A minibinder against a Bacillota HicB family antitoxin

The binder covered a patch of the target, a HicB family antitoxin from Bacillota, made up of one face of a helix, a neighbouring strand and the adjoining loops. Aspartates and glutamates surrounded a cluster of aromatic and aliphatic side chains there. All structures and outcomes here were computed, and no affinity was measured.

Target sequence: MKDNVLEYKGYYTLIRYDAHARKLRGVINGIDDYVDFSSDQVENIEQEFHQAVDDYLEFCKEVGKEPCKVYKGVFNVRIQPKLHRELVRISEMNGETLNAVVEKALQNYVQSC

Starting binder sequence: GRRRRRRRDFEDPEELYRAVAARLPPNALRFFLRRARQFRDDEEQFEKFVHRFYGLFAGFFGGHARDFDYDDFLDAFRFRRRRRRRQ

This is the structural model for those sequences.
């Protein structure tokens, strides 16, 4: 489900309505720095997000800071033991690493959403 | 030797700008000035820009950013934006 999630250049945000200010608002998530954006126009909020990301990246470049990355491709999950055993079995049959099998399964799920 | 301390409460907008600018790396200052020029006729966009970069400045420079609050930052760059255009 992606109704209020935007992604741009590897960064994401969740858009929310600020009833006090009567504006749509968001923050670039998953970075150490605080970068926000807003608009009172629905048609402009995605552009404001893109601009906020571009400004952040340009600022980092100008001051010599490595931009924070949200996604490193590493995370922990807990799955049912039966599923774990089946994935290992498939990896052995196919001559692939467990990681490769899991990544293929995740890619298929993402493509079906 | 002993030197006169820089004061946080500046009476002269140009002195305020210089104090803020001295805390920024030259490339960061150049970036701020370029963006301020881009928004010189759009006060709303200018304020959004300054707010965004005040947050970034505070995050990068730690305790030194606490010498200037958001209003100081906004006033410094608002003054610089307007003065340069009329000389």
């Amino acid at each position: 489900m992606k109704d209020n999630v935007l992604e741009y250049k590897g960064y994401y945000t969740l858009i929310r309505y600020d009833a006090h200010a009567r504006k749509l608002r968001g923050v670039i998530n998953g970075i150490d720095d605080y970068v926000d954006f807003s608009s009172d126009q629905v048609e402009n909020i995605e552009q404001e997000f893109h601009q906020a990301v571009d400004d952040y990246l340009e600022f980092c470049k100008e001051v010599g800071k490595e931009p924070c990355k949200v996604y490193k491709g590493v995370f922990n999950v807990r799955i049912q033991p039966k599923l774990h055993r089946e994935l290992v079995r498939i990896s052995e049959m196919n001559g692939e690493t467990l990681n490769a099998v899991v990544e293929k399964a995740l890619q298929n799920y993402v493509q079906s959403c | 030797g002993r030197r006169r301390r820089r004061r946080r409460d500046f009476e002269d907008p140009e002195e305020l700008y210089r104090a803020v600018a001295a805390r920024l790396p030259p490339n960061a200052l150049r970036f701020f000035l370029r963006r301020a020029r881009q928004f010189r006729d759009d006060e709303e966009q200018f304020e959004k820009f300054v707010h965004r970069f005040y947050g970034l400045f505070a995050g990068f420079f730690g305790g030194h950013a606490r010498d200037f609050d958001y209003d100081d930052f906004l006033d410094a760059f608002r003054f610089r934006r307007r003065r340069r255009r009329r000389q």

The 87-residue binder met this surface with its third and fourth helices. A script chose the swaps, and each design was built on the best one so far, called the parent sequence. Swaps always refer to the binder.

The predicted effect of E44A+R52A on binding was detrimental. In helix 4, the binder's R52 had rested against target V35 and A52 and formed a salt bridge with target D55, whereas E44 only grazed target K23. With both cut back to alanine, the complex could not be placed reliably. Losing the arginine's reach and charge was the likelier cause, although the swaps were not separated.

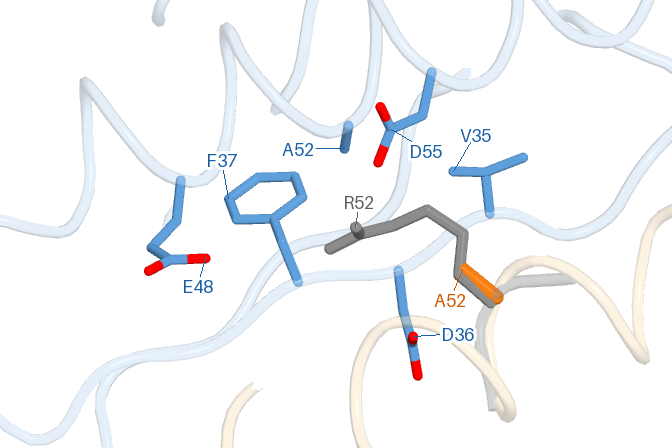
R52A laid onto the parent's pose near target V35, D36, A52 and D55, with the old side chain gray, the new one orange and target residues blue. Throughout, dashed lines are the polar contacts of just the one model drawn; some don't hold up in repeat predictions, and the text doesn't count them.

When A21F+G55F was introduced, the prediction was tighter binding. Position 21, in helix 2, had no lasting contact with the target before or after. In helix 4, G55 had hardly reached target Y34, and the new phenylalanine packed against it. An aromatic ring offers a tyrosine a broad nonpolar surface that glycine lacks, which plausibly explained the gain. Both swaps entered the parent sequence.

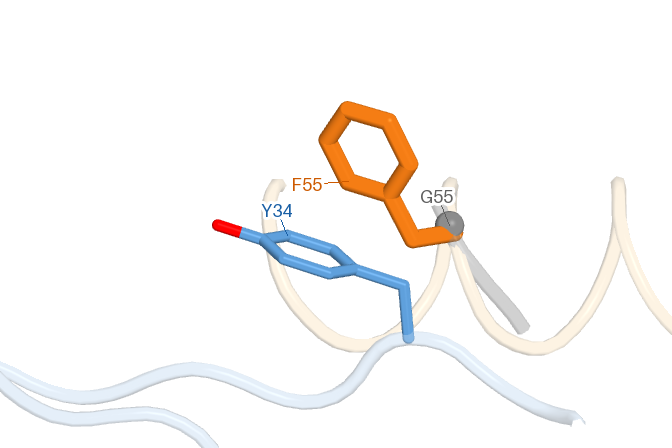
G55F beside target Y34.

Incorporating A28H+F60V reduced predicted affinity. In helix 3, histidine pressed against target F59 and V63, which A28 had only brushed. In helix 4, valine failed to keep the contacts of F60 with target V63 and K65. The binder's N27 also lost its hold on target E62, and its R52 stopped packing against target D55. Valine may have been too short, or histidine an awkward fit. Neither was kept.

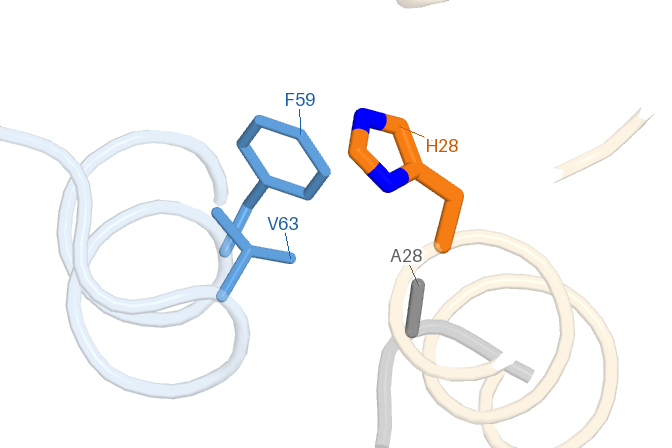
A28H beside target F59 and V63.

Benchmarked against the parent sequence, F39Y+L56M ranked higher for predicted binding. F39, in helix 3, had made no stable contact, and tyrosine just reached target Q51. Methionine at 56 lay against the same target residues as leucine had: V35, Y56 and F59. Its flexible chain might have fitted that nonpolar cluster more closely, but the contacts changed too little to explain the gain. Both swaps were carried forward.

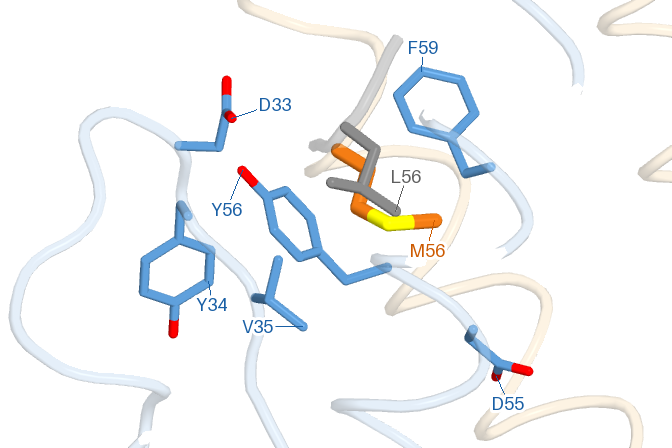
L56M among target D33, Y34, V35, D55, Y56 and F59.

F31I+R52Q, compared with the parent sequence, came out far worse in the prediction. The binder's F31, in helix 3, had spread across target D55, E58, F59 and E62. Its R52 had combined packing with a hydrogen bond to the backbone of target D36 and the salt bridge to target D55. No dependable binding arrangement emerged for the variant. Isoleucine lacks the broad ring and glutamine the charge, so either loss could have mattered.

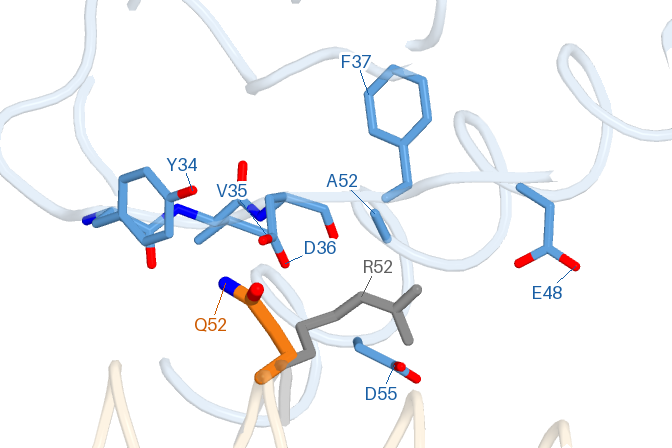
R52Q laid onto the parent's pose near target V35, D36, A52 and D55.

The A36G design was predicted to bind more strongly than the parent sequence. This helix 3 position had no persistent target contact as either residue. Elsewhere, the binder's Y39 gained a hydrogen bond to target D55 and its R30 packed against target E62, while its N27 lost a hydrogen bond to the E62 backbone. Glycine usually destabilizes a helix, but here it may have let the neighbours settle differently. A36G joined the parent sequence.

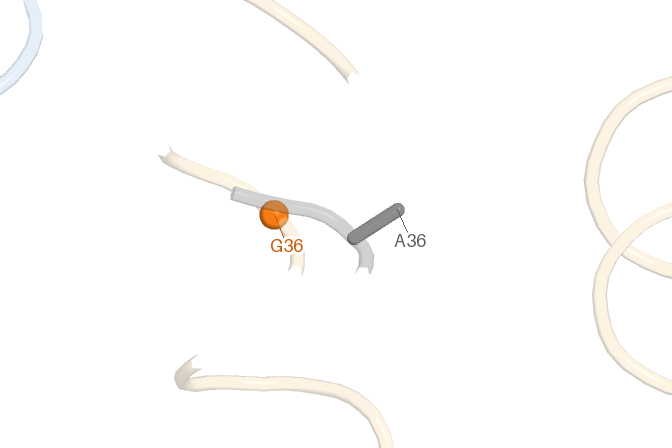
A36G, with no target residue close enough to be drawn.

The modelled effect of P13S+A28H on binding was unfavorable. Position 13, in helix 2, stayed off the interface. Histidine at 28 again met target F59 and V63, where alanine had only skimmed V63, but the binder's F53 lost its packing against target F59. The larger, more polar side chain may have gained contact at a neighbour's expense. The parent sequence stood.

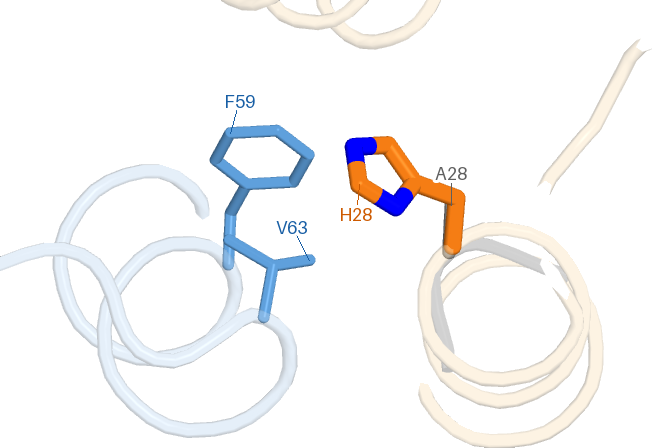
A28H with target F59 and V63.

With A28D+R52L introduced, the expectation was much looser binding. The variant had no well-defined position on the target. Aspartate put a negative charge where the binder's A28 had sat near the nonpolar target V63, on an already acidic surface. Leucine could in principle have kept some of the packing of R52, but its side chain could neither hydrogen bond to target D36 nor pair with target D55.

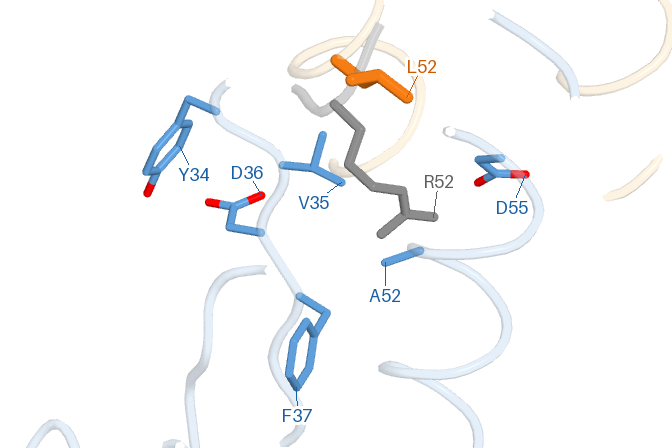
R52L laid onto the parent's pose near target V35, D36, A52 and D55.

Incorporating R35M+Y39L sharply reduced predicted affinity. Both helix 3 residues had engaged target D55, R35 through a salt bridge and Y39 through a hydrogen bond, and R35 had also leaned on target E58. The variant gave no trustworthy complex. Nonpolar replacements would have deprived the carboxylate of these partners, a likely reason for the drop.

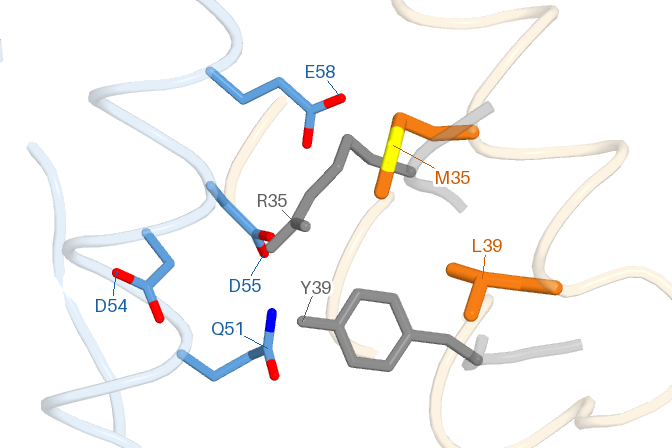
R35M+Y39L near target Q51, D54, D55 and E58.

Set against the parent sequence, F31Q+F53I ranked far lower for predicted binding. The binder's F31 and F53 had reached target F59 from helices 3 and 4, with F31 also covering target D55, E58 and E62. Without these rings the placement of the binder became uncertain. Polar glutamine and the smaller isoleucine were probably poor substitutes around the target's phenylalanine, though their shares of the loss were unknown.

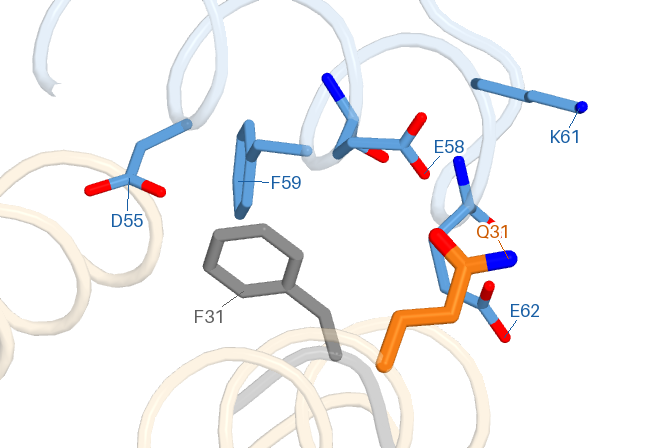
F31Q laid onto the parent's pose near target D55, E58, F59 and E62.

For K48Q+F49Y, the computed comparison with the parent sequence read far worse. In helix 4, glutamine kept the hydrogen bond of K48 to the backbone of target S38 and packed against that serine, but gave up the salt bridge to target E48. Tyrosine lay against target D55, as F49 had. The binder's R35 and Y39 gained some packing, while its N27 and R30 lost theirs around target E62 and V63. The missing charge may have hurt, as may the added hydroxyl.

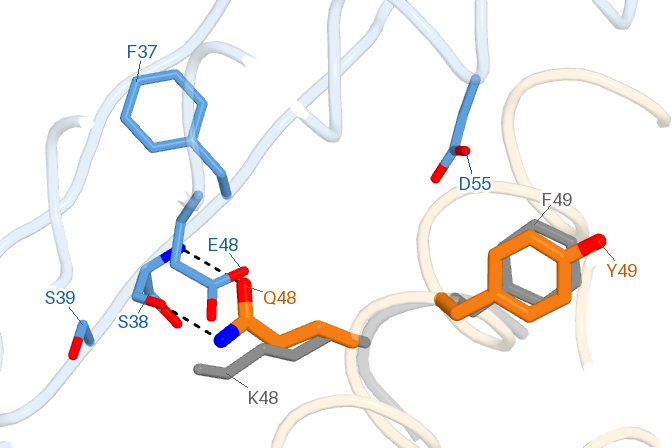
K48Q+F49Y near target F37, S38, S39, E48 and D55.

The R35A+K48Y design was expected to bind much more weakly than the parent sequence. It removed the positive charges that had paired with target D55 and E48, along with the side chains that met target E58 and S38. No convincing arrangement of the complex remained. This was consistent with an acidic surface favoring basic partners, without showing which mattered more.

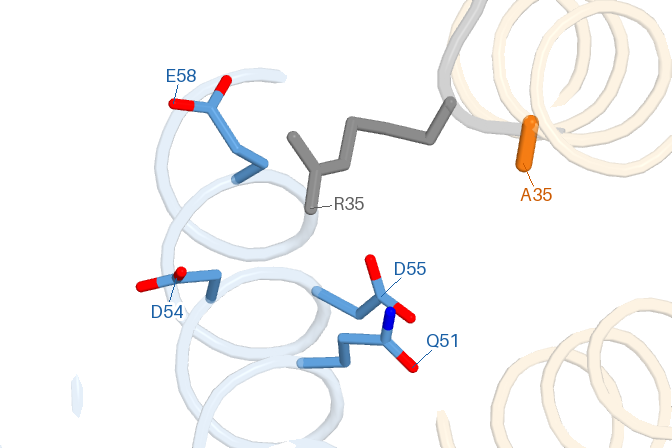
R35A laid onto the parent's pose near target Q51, D54, D55 and E58.

The predicted effect of F49N on binding was strongly detrimental. The binder's F49 had packed against target D55, and asparagine made no lasting contact. The binder's Y39 also lost its hydrogen bond to that aspartate and its R30 stopped packing on target E62, although N27 regained its backbone hydrogen bond there. As a lone swap, this pointed directly to position 49, whose ring perhaps supported the surrounding side chains as well as touching the target.

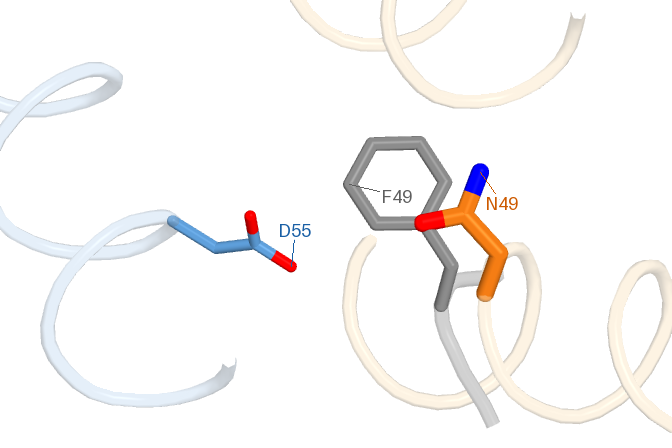
F49N near target D55.

Introducing R52Q+F55R led to much looser binding in the model. The binder's R52 had bridged target V35, D36, A52 and D55, and its F55 had rested on target Y34. The variant could not be positioned with any certainty. Net charge was unchanged, which suggested that an arginine one helical turn away could not make up for the lost salt bridge and aromatic packing.

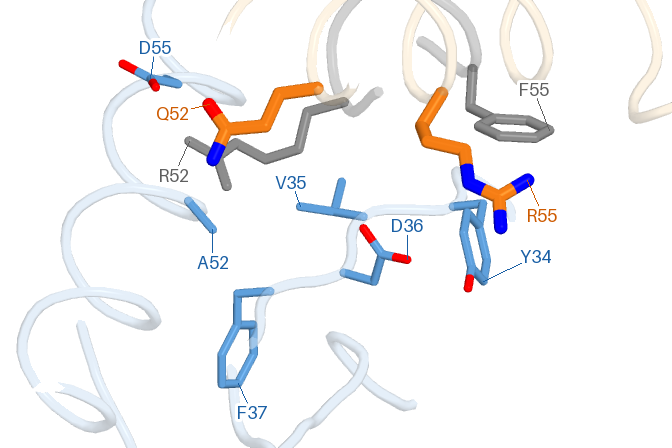
R52Q+F55R near target Y34, V35, D36, F37, A52 and D55.

Incorporating F31M+F60L lowered computed affinity by a large margin. Methionine touched the same target residues as F31 had. Leucine kept the contact of F60 with target F59 but fell short of V63 and K65. The binder's N27 and R35 gained polar contacts, while packing by N27 and R30 and the Y39 hydrogen bond to target D55 disappeared. Nonpolar character alone seemed insufficient at one or both positions.

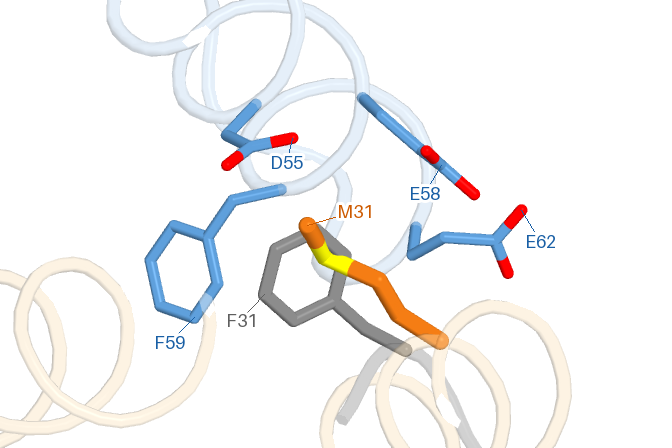
F31M beside target D55, E58, F59 and E62.

Measured against the parent sequence in the computed ranking, A28H+R78E placed lower. Position 78, in helix 5, stayed clear of the target. Histidine once more packed against target F59 and V63, while the binder's N27, F31 and F60 lost packing on target E62, D55 and F59, respectively. Its recurrence in weaker designs suggested crowding, although it was never tested alone.

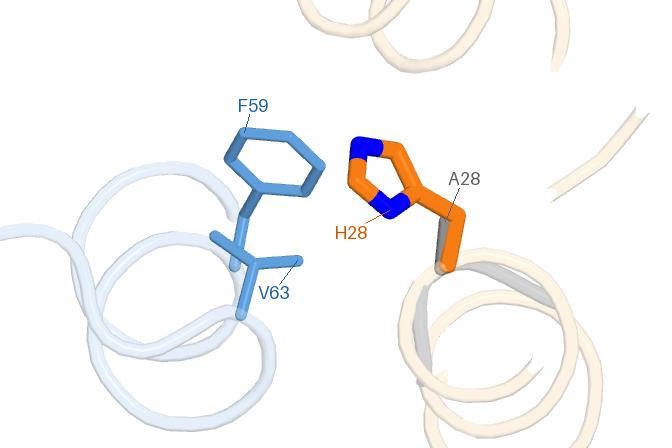
A28H next to target F59 and V63.

G59R+Y70D, compared with the parent sequence, came out better in the prediction. The binder's G59, in helix 4, had scarcely met target D33. Arginine packed along target D32 and D33, hydrogen bonded to the D32 backbone and formed a salt bridge with D33. Position 70, in helix 5, had no regular contact either way. A long cation reaching the acidic loop was the probable source of the gain, and both swaps were kept.

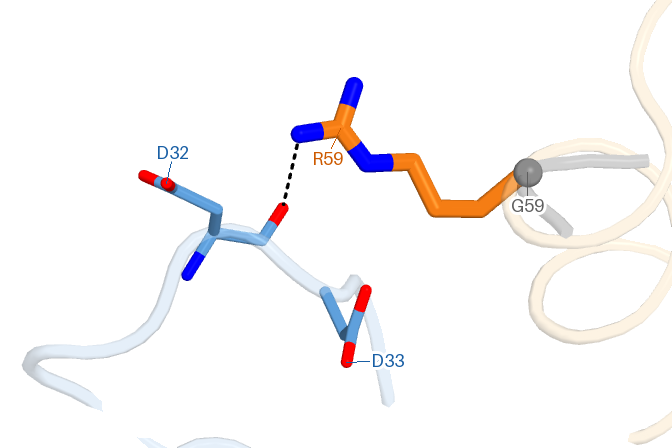
G59R beside target D32 and D33.

That design was the best overall. It carried A21F+A36G+F39Y+G55F+L56M+G59R+Y70D, had a confidently modelled interface and ranked far above the start for predicted binding.

Final binder sequence: GRRRRRRRDFEDPEELYRAVFARLPPNALRFFLRRGRQYRDDEEQFEKFVHRFYFMFARFFGGHARDFDDDDFLDAFRFRRRRRRRQ

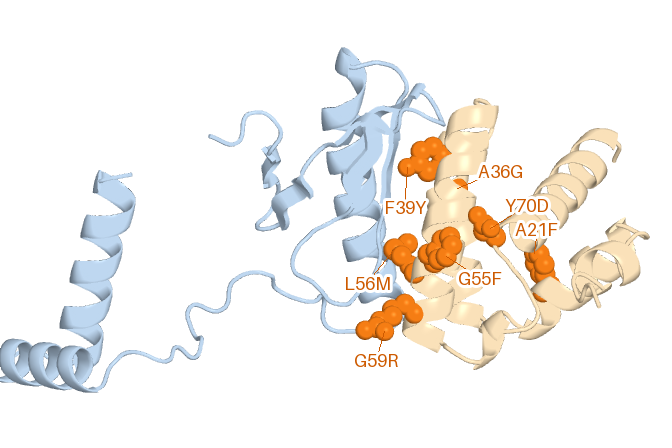
The whole final complex, with the target pale blue, the binder pale orange and the side chains that differ from the start as orange spheres.

The predictions favored a binder with large nonpolar side chains around target F59: phenylalanine at binder positions 31, 53 and 60, with methionine at 56. They also favored phenylalanine at 49 against target D55 and at 55 against target Y34. Around these, they favored long basic side chains matched to particular carboxylates: binder R35 and R52 for target D55, K48 for target E48, and R59 for target D33. The binder's R30 and R34 paired with target E62 and E58 but were never varied. Tyrosine at 39 added a hydrogen bond to target D55 once glycine occupied 36.

The predictions disfavored removing the charges at binder positions 35, 48 and 52, replacing the interface rings with smaller or more polar residues, and putting histidine or aspartate in place of the small A28. Only A36G and F49N were tested alone, so the other preferences remained inferences from paired swaps.